The target is a bacterial HEPN domain-containing protein.

Target sequence: MGGNLITGRGQAAYRLELARGFLEEARQDKVLERWRSAVDGAQLAVENAGKAALALAGQIGRTHNPATQLRRLIGEERFDPAYSEKLERLAELAELLGPDIHVQTDYGDEVEGRTPWELFDEADAGQALVVAEEAVSLANQLISKESHEQ

Starting minibinder: MSEEQREIIAELLEEVVAEYFEGGGSNEPAELVEYVAERFAEFAPRAVAEFIAANGVPPSSPRVRLVKSDLSVIGFRFLRRVRIYARRLR

The two are predicted to dock like this:
Amino acid sequence: MGGNLITGRGQAAYRLELARGFLEEARQDKVLERWRSAVDGAQLAVENAGKAALALAGQIGRTHNPATQLRRLIGEERFDPAYSEKLERLAELAELLGPDIHVQTDYGDEVEGRTPWELFDEADAGQALVVAEEAVSLANQLISKESHEQ
Amino acid sequence: MSEEQREIIAELLEEVVAEYFEGGGSNEPAELVEYVAERFAEFAPRAVAEFIAANGVPPSSPRVRLVKSDLSVIGFRFLRRVRIYARRLR
Repeated sequence: MGGNLITGRGQAAYRLELARGFLEEARQDKVLERWRSAVDGAQLAVENAGKAALALAGQIGRTHNPATQLRRLIGEERFDPAYSEKLERLAELAELLGPDIHVQTDYGDEVEGRTPWELFDEADAGQALVVAEEAVSLANQLISKESHEQ
Repeated sequence: MSEEQREIIAELLEEVVAEYFEGGGSNEPAELVEYVAERFAEFAPRAVAEFIAANGVPPSSPRVRLVKSDLSVIGFRFLRRVRIYARRLR
């Protein structure tokens, strides 16, 4: 448990733990028909899954959009090709539920006068959970594979 | 998604919705969403093929995978914008 949060591997494991926690809360919110909250939790799960992958690549620190940084590193061919497809998919998932979704879950659409609860329905929550489930699964696979190859 | 990309999507939404109704489309939300999905499903493979031809890359290239990913994100976001719009049809 100790002080490994400043290492890339330690930070990746911590971010995966956060992602799993947000995903579980999102699942519970969807069961309770709290669509906005489920999307919000799913977005946070995806964000943290993306950050877990960035931490494995030595990108320890804050980012508001992990998809952008993941795509940059993939384009620079900084990863083993064996990981490329998983990282590309994770970056895609992080873009699907990007920071703009988080803005919408908090503030809605002020220009159109729509509250967050008007912007998200059951279909949105279902889609968001599918995205988050896959993102967390990919992050787990990337971390597990990294450990195995030692 | 960039602010520029959001503006492009908003403009495209207006155009597709106008085309749908000019073509006699109904006020059924599911029908509009299906129309847009079919339009995008026809467009995306051609865009990928054009990229391959223009850049002389193999279909398995990481660059092609990134183009497919970008199109998937655009399609997902655009269809969500259409569903939000369609909730106003009644």

All structures and binding effects described here are computed predictions rather than measurements.

Binder Ser72 hydrogen-bonds to target Glu92, while binder Arg77, also on helix 3, bonds to the target's Glu95 backbone and pairs with its Asp100. Is Ser72→Asn + Arg77→His a poorer binder than the start?

No, it is predicted to bind far better and becomes the incumbent, the design on which further substitutions are made. Both hydrogen bonds persist, and new packing against target Glu92 and Leu96 may outweigh the lost salt bridge.

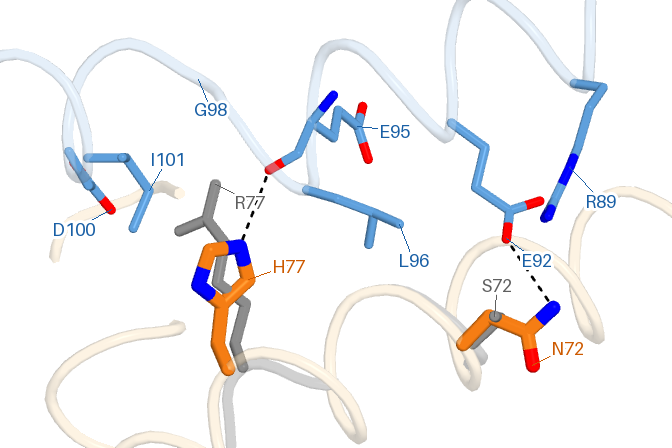
Ser72→Asn and Arg77→His near target Glu92, Glu95, Leu96 and Asp100, with old side chains gray, new ones orange and target residues blue. Only one of the repeated predictions is pictured each time, with dashes for its possible hydrogen bonds; the description keeps to bonds found in a majority of the models.

Binder Arg65 pairs with target Glu88 and touches Glu85; binder His77 meets target Glu95 and Leu96. Which binds more tightly, Arg65→Ala + His77→Thr or the incumbent?

The incumbent, by a wide predicted margin. The variant cannot be placed reliably, so lost charge pairing and packing are only a plausible explanation.

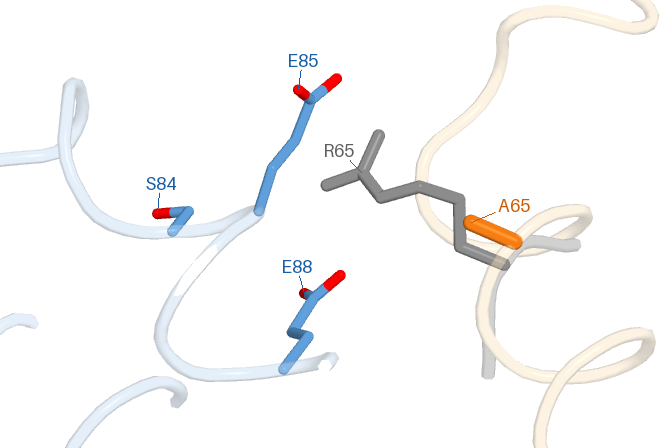
Arg65→Ala near target Ser84, Glu85 and Glu88.

Midway along helix 3, Val73 rests on target Glu95 and Leu96, and binder Arg80 engages target Ile101, Gln104, Leu119, Phe120 and Asp124. What would you expect Val73→Tyr + Arg80→Tyr to do to binding?

Probably weaken it greatly. No dependable complex emerges; the rings may crowd the interface, and tyrosine cannot replace arginine's salt bridge to target Asp124.

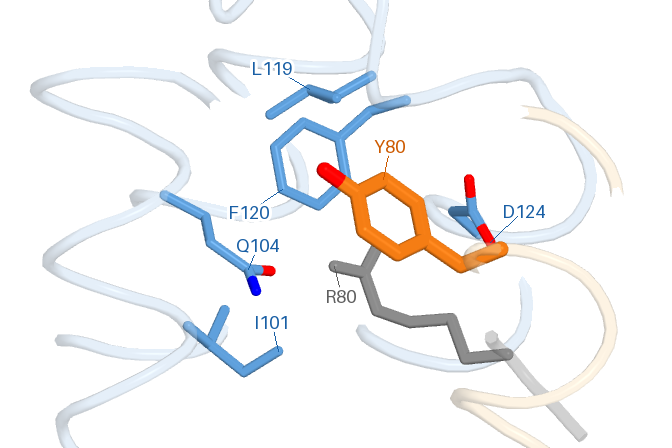
Arg80→Tyr near target Gln104, Phe120 and Asp124.

Binder Val36, on helix 2, has no lasting target contact. Might Val36→Ala be expected to bind more poorly?

No, better binding is predicted, and it becomes the incumbent. Alanine makes no steady contact either, but binder His77 now touches target Ile101, and the binder's Ile84 backbone bonds to target Arg114. The smaller side chain may let the helices settle differently.

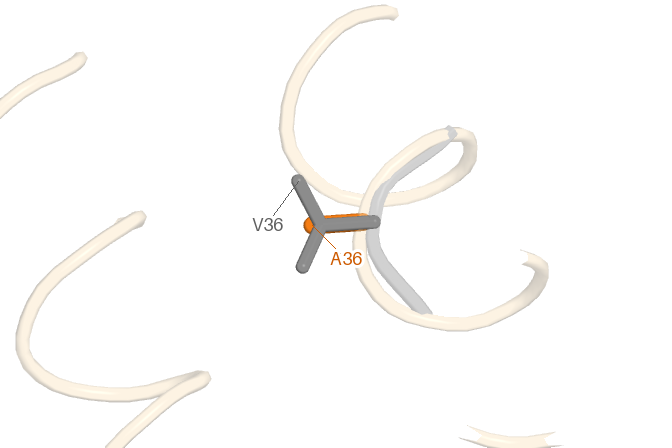
Val36→Ala, with no target residue close enough to draw.

Late in helix 3, Ile84 lies against target Arg114 and Leu119. Is Ile84→Arg a poorer binder than the incumbent?

Yes, it is predicted to be poorer. Arginine still touches target Leu119 but loses the packing and backbone bond with Arg114, whose positive charge probably repels it.

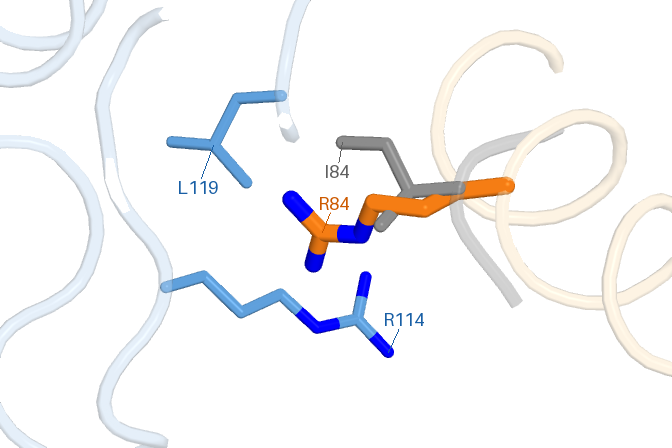
Ile84→Arg beside target Arg114 and Leu119.

Binder Leu66 grazes target Arg71; binder Arg87 bonds to the target's Glu118 and Leu119 backbones and pairs with its Asp121 and Asp124. Which binds more tightly, Leu66→Arg + Arg87→Lys or the incumbent?

The variant is predicted to, and both substitutions carry forward. Binder Lys87 keeps only the links to target Glu118 and Asp121, while binder Arg66 lies against target Arg71 despite their like charges. That packing may help, though neither substitution is tested alone.

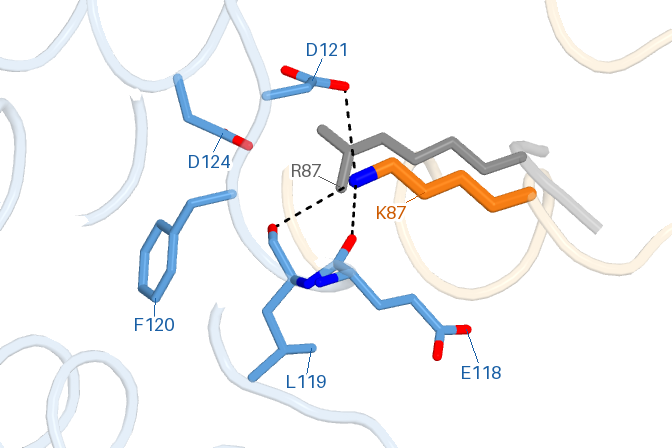
Arg87→Lys near target Glu118, Asp121 and Asp124.

Binder Arg80 links target Gln104, Leu119, Phe120 and Asp124; binder Arg88 holds the target's Glu112–Arg114 loop and Glu118. What should Arg80→Ile + Arg88→Val do to binding, if anything?

A large loss is predicted, with no trustworthy bound arrangement. These short hydrocarbon side chains cannot form the arginines' hydrogen bonds or salt bridges, which is the likely cause.

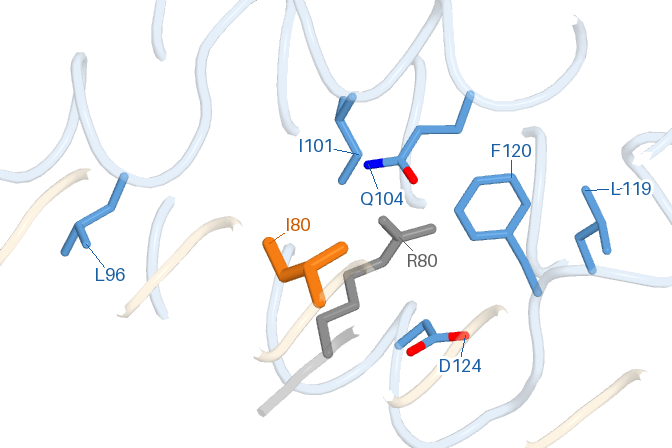
Arg80→Ile near target Gln104, Phe120 and Asp124.

Binder Arg66 leans on target Arg71, positive beside positive. Might Arg66→Glu be expected to bind more poorly?

Yes, poorer binding is expected. Despite its complementary charge, glutamate finds no lasting contact, suggesting that reach and packing matter more here than charge matching.

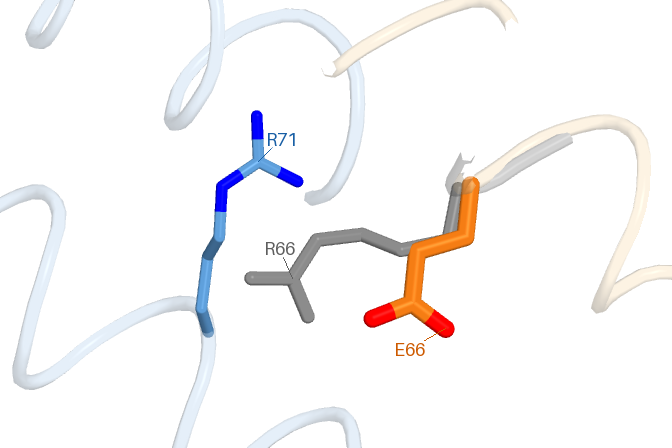
Arg66→Glu beside target Arg71.

On binder helix 1, Arg6 pairs with target Asp100, and Glu11 has no regular target partner. Is Arg6→His + Glu11→Arg a poorer binder than the incumbent?

No, it is modelled as equivalent, so the incumbent stays. The histidine only brushes target Asp100 and the new arginine finds no partner, so this salt bridge seems dispensable.

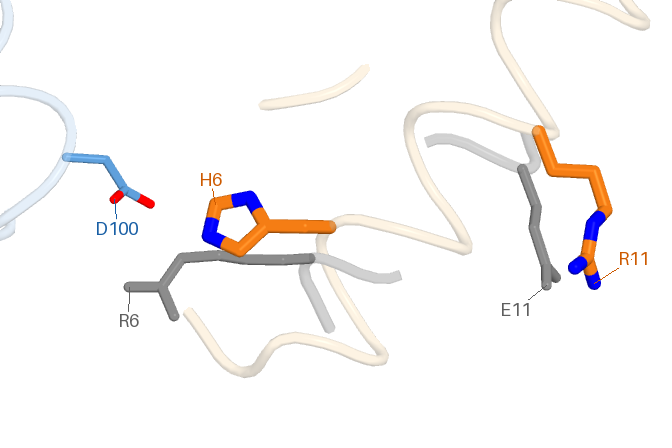
Arg6→His and Glu11→Arg, with target Asp100.

Binder His77 contacts target Glu95, Leu96 and Ile101; binder Lys87 holds target Glu118 and Asp121. Between His77→Tyr + Lys87→Arg and the incumbent, which binds more tightly?

The incumbent is predicted to. Tyrosine keeps histidine's contacts and arginine regains target Leu119 and Asp124, so the contacts do not explain the decline.

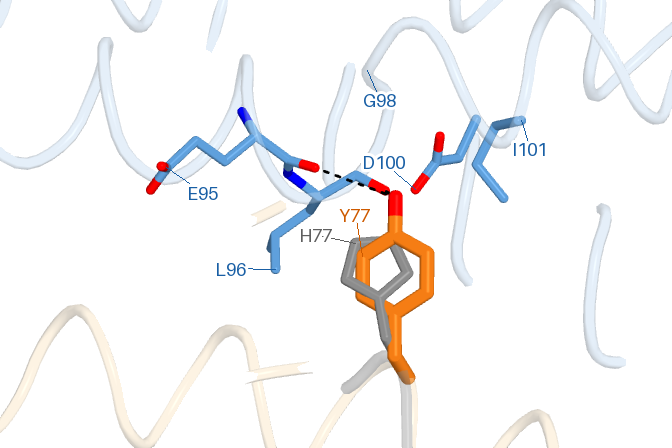
His77→Tyr near target Glu95, Leu96 and Ile101.

Binder Arg6 pairs with target Asp100, while binder Tyr85 skims target Arg114. How would you expect Arg6→Tyr + Tyr85→Trp to affect binding?

Probably hardly at all, and the incumbent remains. Each new ring only grazes the same neighbor, again suggesting that the helix 1 salt bridge contributes little.

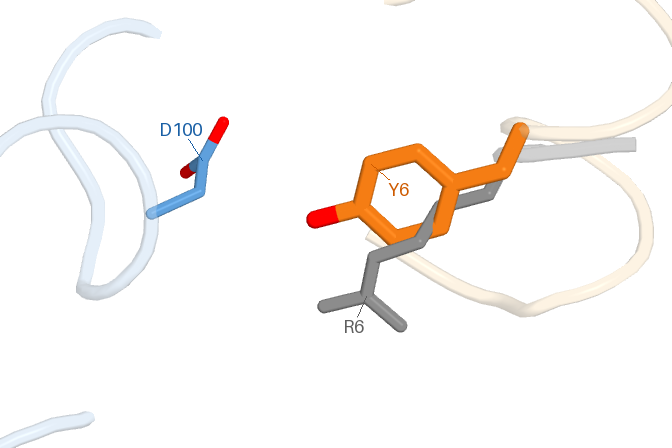
Arg6→Tyr beside target Asp100.

Binder Ser69 hydrogen-bonds to target Arg71 and Glu92, and binder Asn72 also bonds to that glutamate. Might Ser69→Phe + Asn72→Glu bind more poorly?

Yes, far poorer binding is expected. Phenylalanine rests on target Glu92 and Glu95, while the new glutamate pairs with target Arg89 but sits near Glu92. Lost hydrogen bonds, repulsion and reduced packing on target Leu96 probably outweigh the gains.

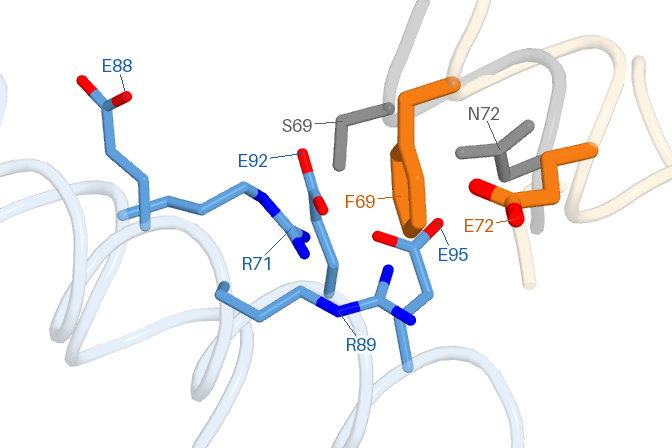
Ser69→Phe and Asn72→Glu near target Arg71, Arg89, Glu92 and Glu95.

Binder Arg65 and Lys87 form salt bridges with target Glu88 and Asp121, respectively. Is Arg65→Gln + Lys87→Arg a poorer binder than the incumbent?

Yes, according to the prediction. Neutral glutamine loses its bridge, while arginine adds links to target Leu119 and Asp124. The lost bridge may be responsible, although both variants restoring binder Arg87 fare worse.

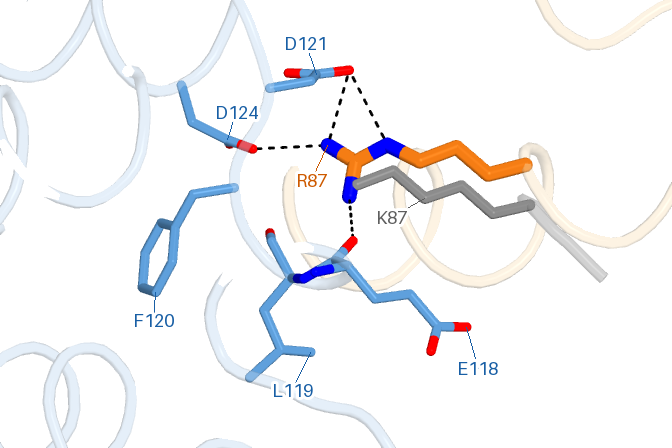
Lys87→Arg near target Leu119, Asp121 and Asp124.

Binder Arg80 spans target Gln104, Leu119, Phe120 and Asp124; a turn along, binder Ile84 touches target Arg114 and Leu119. Which binds more tightly, Arg80→Tyr + Ile84→Glu or the incumbent?

The incumbent is predicted to, by far. The variant has no reliable placement, perhaps because it gives up a polar network and a hydrophobic contact together.

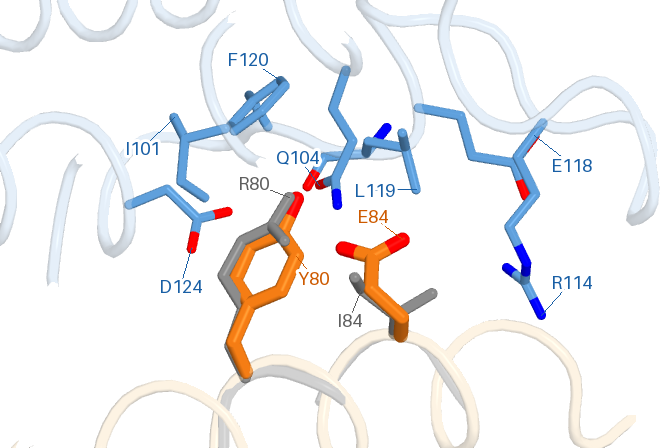
Arg80→Tyr and Ile84→Glu, laid onto the earlier design's pose, near target Gln104, Arg114, Leu119 and Asp124.

Binder Asp70 sits near the like-charged target Glu95, and binder Arg80 holds its network around target Asp124. What would you expect of Asp70→Tyr + Arg80→Val?

Much weaker binding is predicted. Tyrosine makes no sustained contact, and valine scarcely reaches target Gln104. Losing the arginine's network probably overwhelms any relief from repulsion.

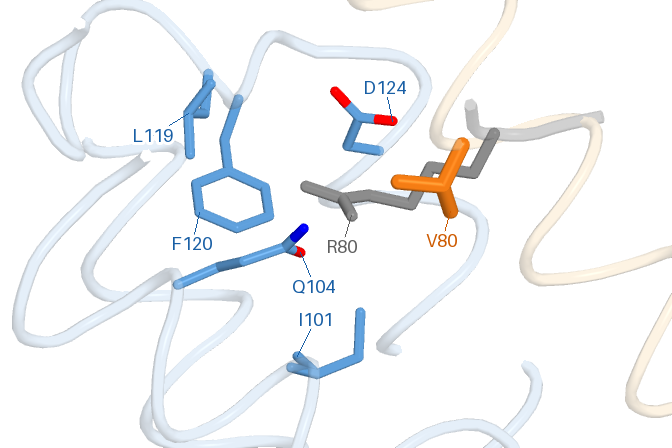
Arg80→Val near target Gln104, Phe120 and Asp124.

Binder Phe21, on helix 1, lacks steady target contact, whereas binder Ser69 bonds to target Arg71 and Glu92. Might Phe21→Tyr + Ser69→Ala bind more poorly?

Yes, poorer binding is expected. Tyrosine remains unengaged, and alanine touches target Glu92 without hydrogen bonding, making serine's missing hydroxyl the likelier cause.

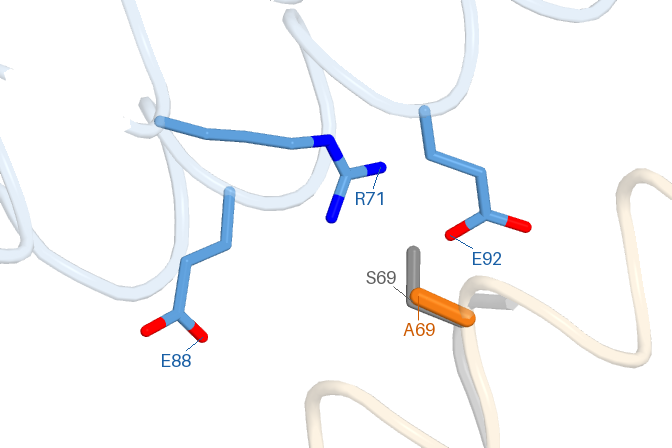
Ser69→Ala near target Arg71, Glu88 and Glu92.

Binder Arg65 pairs with target Glu88, and binder Ile84 nestles against target Arg114 and Leu119. Is Arg65→Ile + Ile84→Gln a poorer binder than the incumbent?

Yes, it is computed to be poorer. The links from these positions to target Glu88 and Arg114 vanish, as does binder Arg80's bond to the target's Leu119 backbone. Either substitution could be responsible.

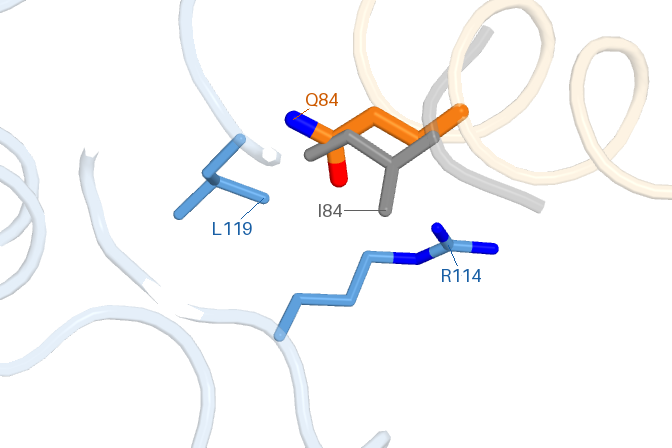
Ile84→Gln beside target Arg114 and Leu119.

Starting from those same contacts with target Glu88, Arg114 and Leu119, which binds more tightly, Arg65→Ser + Ile84→Gln or the incumbent?

The prediction favors the incumbent. The same links disappear, along with binder Arg88's bond to the target's Glu112 backbone. Serine seems no more able than isoleucine to replace arginine, though the shared glutamine could explain both results.

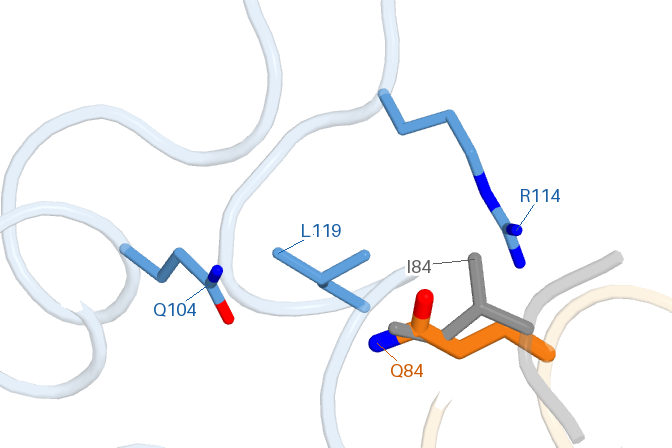
Ile84→Gln near target Gln104, Arg114 and Leu119.

Which design is best overall?

It carries Val36→Ala + Leu66→Arg + Ser72→Asn + Arg77→His + Arg87→Lys, has a confidently modelled interface and is predicted to bind far better than the start.

Its sequence: MSEEQREIIAELLEEVVAEYFEGGGSNEPAELVEYAAERFAEFAPRAVAEFIAANGVPPSSPRVRRVKSDLNVIGFHFLRRVRIYAKRLR

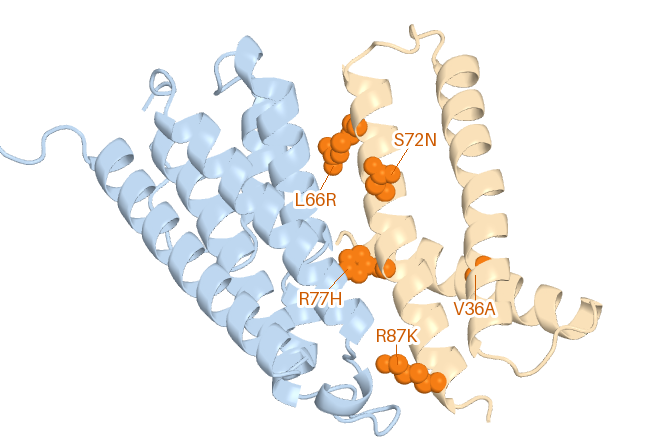
The final complex, with the target pale blue, the binder pale orange and side chains that differ from the start as orange spheres.

What does this target want from a binder?

The predictions favor an interface carried by helix 3, with positive side chains facing target acids: Arg65 to Glu88, Arg80 and Arg83 to Asp124, Lys87 to Asp121, and Arg88 to Glu118. Every variant replacing binder Arg80 fares far worse, although each also carries a second substitution. Near target Glu92, they favor neutral hydrogen bonders, binder Ser69 and Asn72. Binder Val73, Phe76 and His77 cover target Leu96, hydrophobic Ile84 suits target Arg114 and Leu119, and the long Arg66 reaches target Arg71. Away from the interface, alanine is preferred to valine at binder position 36.

The predictions disfavor arginine at binder position 84 and glutamate at 66. Less directly, paired substitutions argue against removing the charge at 65 or 80, losing the hydroxyl at 69, or placing an acid at 72.